# Residue replacements in a nanobody against a DUF2716 protein

The target is a DUF2716 domain-containing protein from Actinomycetes.

Target sequence: MTWSPDEVEPPIRVEDVSSAGWIEENVGGFDSGVHALLPAGFEAYVRLLHPSEPSDGRFERWAEVAQRSGRTLHPLARFEDVAGPGDEPPWQGSLPAPVLAALCPVLAAETGTPRQCLFGLWEGWGWSDAGGPMVQLSGRAYTLYEGPIEAALATGDRSAGVFFPQSPNLWWPRDRAWCVATDVDLDSTYIGGSARLAERLAGEPDIEVVPVALNDRLG

Starting nanobody, numbered sequentially along the chain: EVQLVESGGRLVRTGGSLRLSCAASGFTNIKYFIGWFRQAPGKEREVVAAIDIFSGYRWHADSVKGRFTISRDNAKNTVYLQMNSLKPEDTAVYYCAAGLGNDEHEGQQLYWGQGTQVTVSS

The two are predicted to dock like this:
Amino acid sequence: MTWSPDEVEPPIRVEDVSSAGWIEENVGGFDSGVHALLPAGFEAYVRLLHPSEPSDGRFERWAEVAQRSGRTLHPLARFEDVAGPGDEPPWQGSLPAPVLAALCPVLAAETGTPRQCLFGLWEGWGWSDAGGPMVQLSGRAYTLYEGPIEAALATGDRSAGVFFPQSPNLWWPRDRAWCVATDVDLDSTYIGGSARLAERLAGEPDIEVVPVALNDRLG
Amino acid sequence: EVQLVESGGRLVRTGGSLRLSCAASGFTNIKYFIGWFRQAPGKEREVVAAIDIFSGYRWHADSVKGRFTISRDNAKNTVYLQMNSLKPEDTAVYYCAAGLGNDEHEGQQLYWGQGTQVTVSS
């Protein structure tokens, strides 16, 4: 299905944040690595590497960058560990739209509730709804929204007749089959879910993931 | 203080090409977009292209897709608008603008350059 930001309904603000309690109660502190972003209890955890974006607009996988520089891509690498002169850092804090569009169908196939997803958006973005209850997680506050999984493609700032996409910082389906976290300061997205989800993500040509453990450092 | 200075506008023939530049200085926040807007005589100012400085996301209006391309030069803090296949209806004053801000509380403004004239002759 071809999508456009104008053709996808944004998710709807929810005031009852109790649906996030399972995350709020089951993550570690700031210094607990991946566990600072994701609850324990999933079969597998992966780090989705945000692609490098050179000024010519072509996205590159970290594996391509590492191969070009003669360096090894390991699961805890930082981009500067694999980059050479002239390589551009990946986007921080948001998945690029092509990656997000590839991610949504894979996530939808791995939940019984793909039409009932919860989305957390960092309050510091400034364009999200103000006031009311928020999800508190690892020192950050998130406004909570609900909608079908494709609503993740419609989160962002609408200003001056332009849509500026911002992928959800935290999202999960109502049946809690997986959880996705993109911290504002990171060039990676972390996903917890079933072993099958991890295998499917690893097989997607437009998605680059590496396995991680819950106590691995972020970054 | 945020300042934006456009350059590159001139008279070109239909079908021609032109690149506009927007030199940006004085940014202290990371939450900016930079956009190109245009205003033809007797018309309202409209956005034609924009770039999210934080994420790198690029947007183009349908009326210019395939003809105009927004880009930036990280080393110079300069945003460009490459305009190809120009038409007489592209005639306008072109402005760069930065930082929509959240205008919820103060009606916060975009920061505007002074504009550069583009004229496309038949």

All structures and outcomes here are computed predictions, untested by experiment.

## Phe54 to Met and Ser55 to Ile

Changing the nanobody's Phe54 to Met and Ser55 to Ile is predicted to leave binding about the same. In CDR2, Phe54 rests against target Gln92 and Trp125, while Met keeps Trp125 and trades Gln92 for Trp122. Ile loses the serine's backbone hydrogen bond to target Trp91 but adds packing against Ser94 and Trp125. Gains and losses may cancel, and the starting design remains the running best.

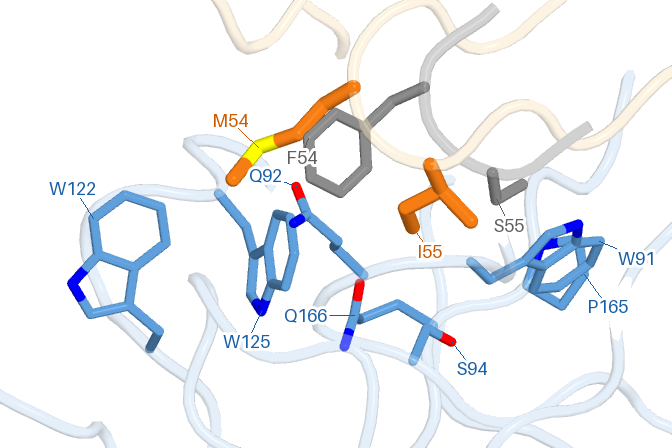
Phe54 to Met and Ser55 to Ile, with old side chains gray, new ones orange, and target residues, including Trp91, Trp122 and Trp125, blue. Dashes in these pictures mark polar contacts in a single prediction; a bond that most other predictions lack is treated as absent in the text.

## Tyr57 to Thr and Leu100 to Tyr

The mutant combining Tyr57 to Thr with Leu100 to Tyr is predicted to weaken binding greatly. Tyr57 lies against target Trp91, Phe164 and Pro165, whereas Leu100 has no lasting target contact. The mutant cannot be placed reliably on the target. Threonine is probably too small to cover that ring-rich patch, although Tyr100 may also contribute.

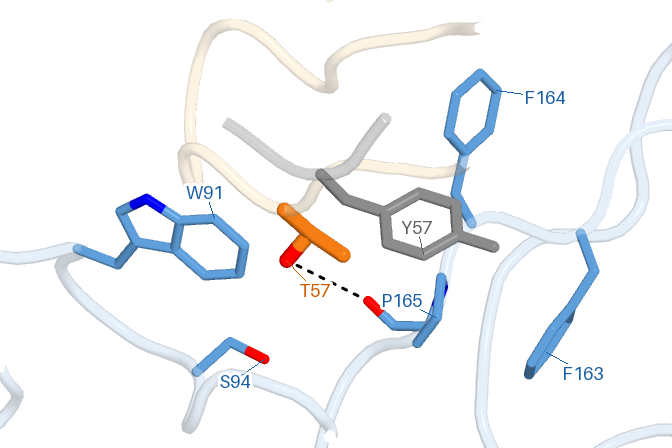
Tyr57 to Thr beside target Trp91, Phe164 and Pro165.

## Lys31 to Tyr and Ile51 to Val

Together, Lys31 to Tyr and Ile51 to Val are predicted to weaken binding sharply. Lys31, in CDR1, hydrogen-bonds to the backbone of target Gly124 and Trp125, while Ile51 only grazes target Phe164. No dependable pose emerges for the mutant. A rigid ring may fit poorly at 31, or valine may alter the support beneath CDR2.

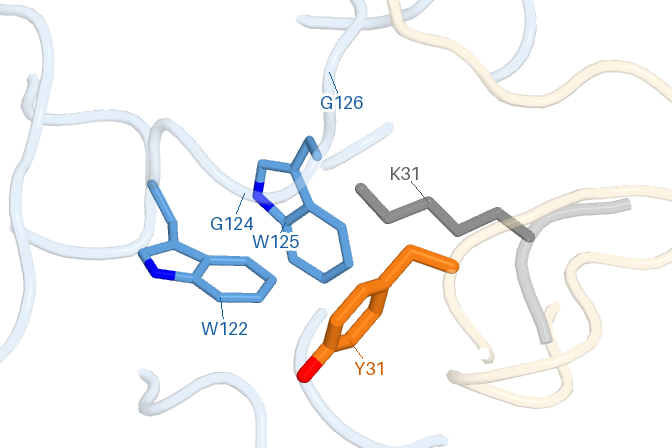
Lys31 to Tyr near target Trp122, Gly124 and Trp125.

## Lys31 to Leu and Asn102 to Leu

Pairing Lys31 to Leu with Asn102 to Leu is predicted to weaken binding greatly. Leucine's side chain cannot make the lysine's hydrogen bonds, and the second replacement removes a polar CDR3 residue lying against target Gly126. The mutant's position is uncertain, and neither replacement can be blamed alone.

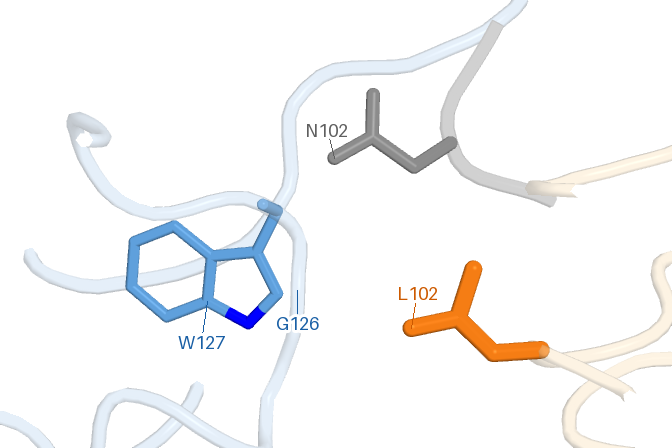
Asn102 to Leu, laid onto the earlier design's pose, beside target Gly126 and Trp127.

## Phe54 to Tyr and Glu104 to Arg

The replacements Phe54 to Tyr and Glu104 to Arg are predicted to strengthen binding. Tyrosine keeps the ring against target Gln92 and Trp125, reaches Val184, and adds hydrogen bonds to Gln92, Asp185 and the Val184 backbone. Neither residue at 104 makes a steady contact, while nanobody Arg58 gains a salt bridge to target Glu88.

The likeliest explanation is that a hydroxyl satisfies polar groups at the edge of this patch without sacrificing packing, though that change is not tested alone. Both replacements enter the running best.

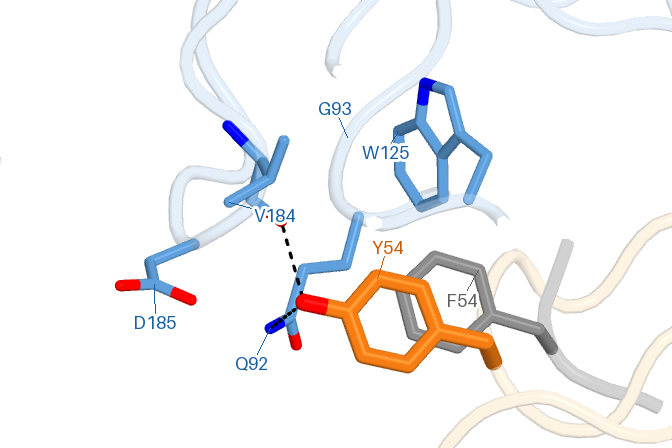
Phe54 to Tyr among target Gln92, Trp125, Val184 and Asp185.

## Phe33 to Ile and Tyr54 to Arg

Changing Phe33 to Ile and Tyr54 to Arg is predicted to weaken binding. Phe33 covers target Ser159, Ala160 and Phe164, but Ile reaches only Phe164. Arg54 retains target Trp125 and forms a salt bridge with Asp185, yet gives up Gln92 and Val184. The nanobody shifts, gaining CDR3 contacts with target Asp129 and Asp157 while its Val47 leaves target Val162. New charge pairs apparently do not make up for the lost rings.

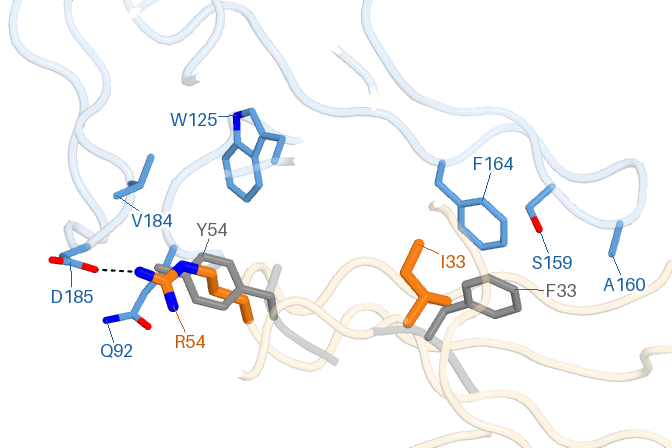
Phe33 to Ile and Tyr54 to Arg, with target Trp125, Phe164 and Asp185.

## Ala50 to Lys and Leu110 to Tyr

The mutant carrying Ala50 to Lys and Leu110 to Tyr is predicted to weaken binding severely. Ala50 sits against target Phe164, and Leu110 just brushes target Ala160. No reliable pose shows the new contacts, but a long, charged lysine plausibly crowds a nonpolar spot that suits a methyl group.

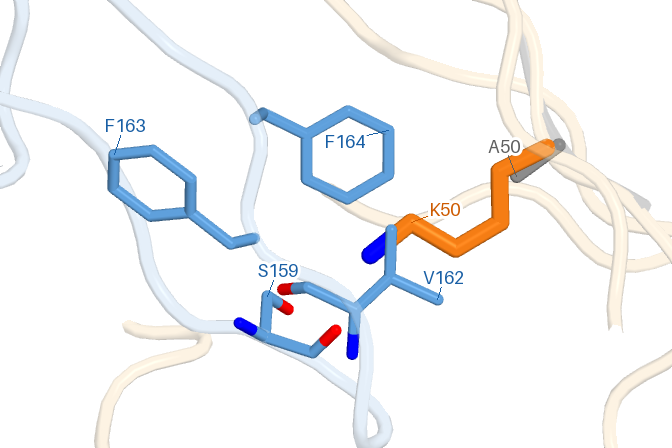
Ala50 to Lys, laid onto the earlier design's pose, near target Val162 and Phe164.

## Tyr54 to Thr and Trp59 to Phe

Together, Tyr54 to Thr and Trp59 to Phe are predicted to weaken binding. Threonine touches only target Trp125 and loses the tyrosine's hydrogen bonds. Phe59 still meets target Val162, as tryptophan does, while nanobody Arg58 loses its salt bridge to target Glu88. The contacts point mainly to position 54, where a hydroxyl seems to need the reach of a ring.

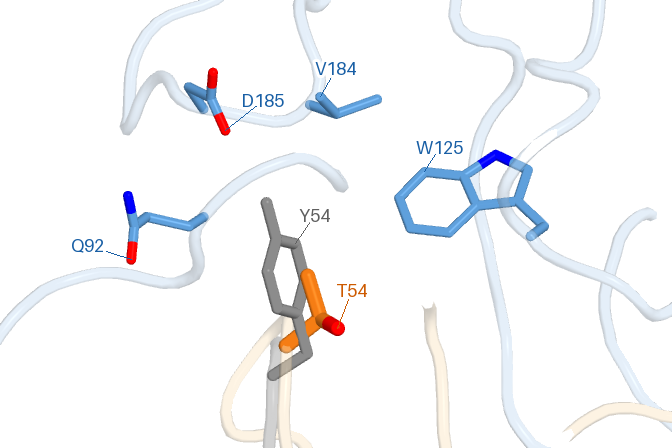
Tyr54 to Thr, with target Gln92, Trp125, Val184 and Asp185.

## Ala50 to Pro and Ser55 to Arg

Combining Ala50 to Pro with Ser55 to Arg is predicted to weaken binding greatly. In the running best, Ala50 touches target Phe164, and the Ser55 backbone hydrogen-bonds to that of target Gln92. The mutant has no trustworthy placement. Proline could distort the strand leading into CDR2, or arginine could be too bulky where the backbones meet.

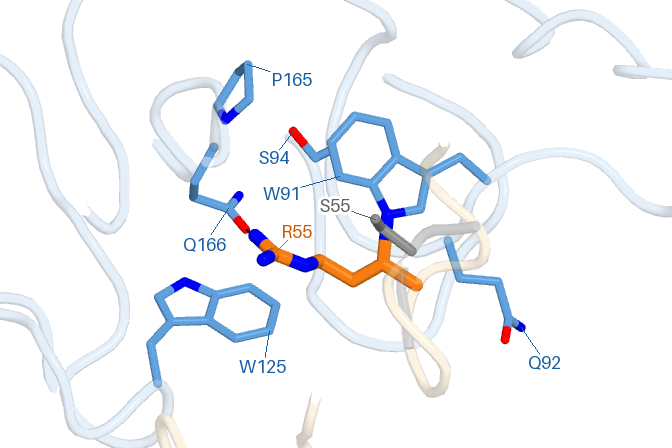
Ser55 to Arg near target Trp91, Gln92 and Ser94.

## Phe33 to Val and Asp52 to Met

With Phe33 to Val and Asp52 to Met, binding is predicted to weaken sharply. Phe33 spans target Ser159, Ala160 and Phe164, while Asp52 scarcely reaches Phe164. The new contacts cannot be assigned with confidence. As with isoleucine, a branched aliphatic residue at 33 may substitute poorly for a broad ring, although both mutants carry a second replacement.

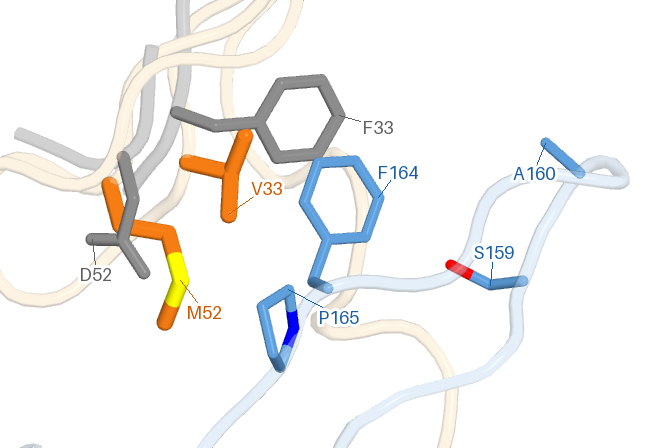
Phe33 to Val and Asp52 to Met beside target Ser159, Ala160 and Phe164.

## Ser55 to Thr and Tyr57 to Phe

Changing Ser55 to Thr and Tyr57 to Phe is predicted to strengthen binding. Threonine preserves the backbone hydrogen bond with target Gln92 and adds packing against Ser94. Phe57 keeps target Trp91, Phe164 and Pro165, suggesting that this patch needs the ring but not the hydroxyl.

Elsewhere, nanobody Arg58 exchanges its salt bridge with target Glu88 for a hydrogen bond to the target's Glu53 backbone. Nanobody His60 engages target Asp56, and nanobody Gln108 leaves target Ser159. Credit cannot be divided between the replacements, and both join the running best.

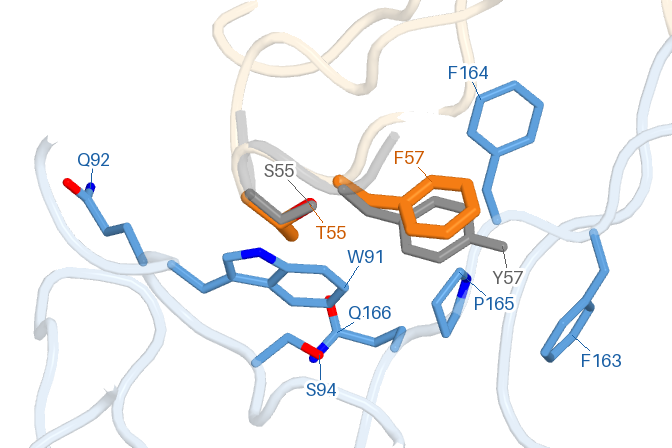
Ser55 to Thr and Tyr57 to Phe, with target Trp91, Gln92, Ser94 and Phe164.

## Lys31 to Leu and Gly56 to Arg

The mutant with Lys31 to Leu and Gly56 to Arg is predicted to strengthen binding. Gly56 hardly contacts target Trp91. Arginine lies along target Pro89 and Trp91, forms a salt bridge with Glu88, and hydrogen-bonds to the Pro90 backbone, using both its hydrocarbon stem and its charged tip. At 31, packing moves from target Trp125 to Trp122.

Arg56 is the more evident contributor, though it is not isolated. Leu31 is tolerated here, so its earlier poor showing may reflect Asn102 to Leu or the different background. Both replacements are carried forward.

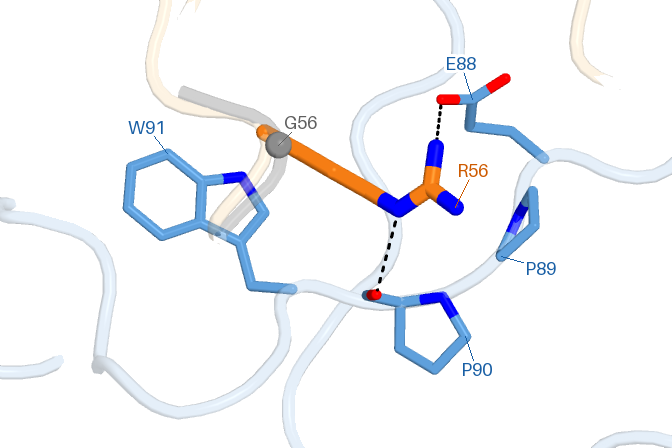
Gly56 to Arg alongside target Glu88, Pro89, Pro90 and Trp91.

## Arg56 to Lys and Trp59 to Tyr

The pair Arg56 to Lys and Trp59 to Tyr is predicted to weaken binding greatly. Lysine loses the arginine's salt bridge and hydrogen bond, merely skimming target Pro90 and Trp91, whereas Tyr59 retains target Val162. The pose moves: nanobody Tyr32 gains bonds to target Asp157 and Ser159, but nanobody Leu31, Phe33 and Tyr54 all lose contacts. Positive charge alone seems insufficient at 56, although the smaller ring at 59 may matter too.

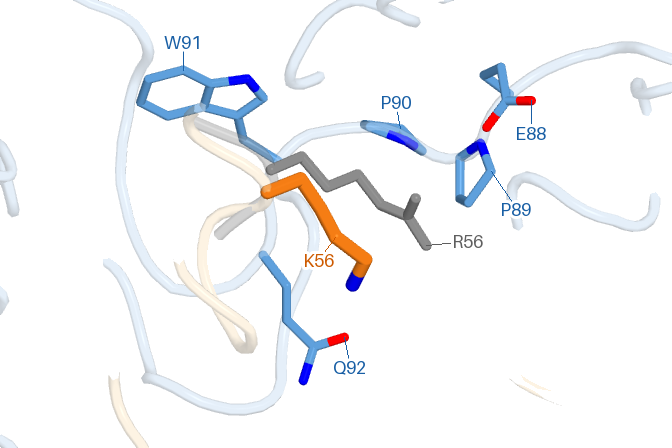
Arg56 to Lys beside target Glu88, Pro90 and Trp91.

## Asp52 to Leu and Arg58 to Lys

After Asp52 to Leu and Arg58 to Lys, binding is predicted to weaken severely. Leucine packs against target Phe164, which aspartate only brushes, but lysine loses the hydrogen bond to the target's Glu53 backbone and finds no steady partner. As the nanobody shifts, its Arg104 pairs with target Glu123, while its Thr55 and His60 lose packing against target Trp125 and Asp56, respectively. Either replacement could displace CDR2.

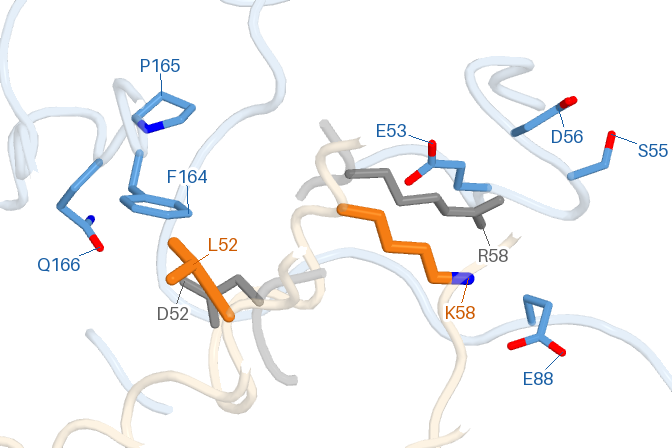
Asp52 to Leu and Arg58 to Lys, with target Glu53, Asp56 and Phe164.

## The final design and what the target wants

The overall best carries Lys31 to Leu, Phe54 to Tyr, Ser55 to Thr, Gly56 to Arg, Tyr57 to Phe and Glu104 to Arg. Together these are predicted to strengthen binding greatly over the start, with a confidently modelled interface.

Final sequence: EVQLVESGGRLVRTGGSLRLSCAASGFTNILYFIGWFRQAPGKEREVVAAIDIYTRFRWHADSVKGRFTISRDNAKNTVYLQMNSLKPEDTAVYYCAAGLGNDRHEGQQLYWGQGTQVTVSS

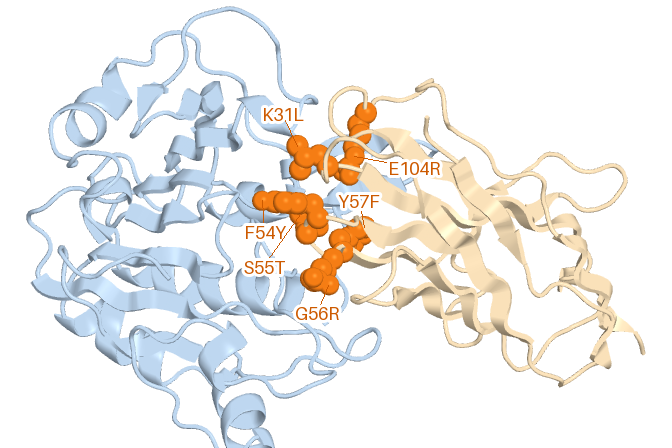
The final complex, with the target pale blue, the nanobody pale orange, and side chains that differ from the start as orange spheres.

The predictions favor an interface carried by CDR2. Position 54 suits tyrosine, whose ring meets target Trp125 while its hydroxyl reaches polar groups around Asp185. Position 55 suits a compact threonine. Arginine is favored at 56, along the target's Glu88 to Trp91 loop, and at 58, by the target's Glu53 backbone. Phenylalanines at 33 and 57, a small alanine at 50 and tryptophan at 59 cover the nonpolar surface around target Val162 and Phe164.

The predictions argue against shrinking those aromatic residues, substituting lysine for either arginine, placing lysine or proline at 50, or making Asp52 hydrophobic. Each caution rests on paired replacements, so the role of any single position remains an inference.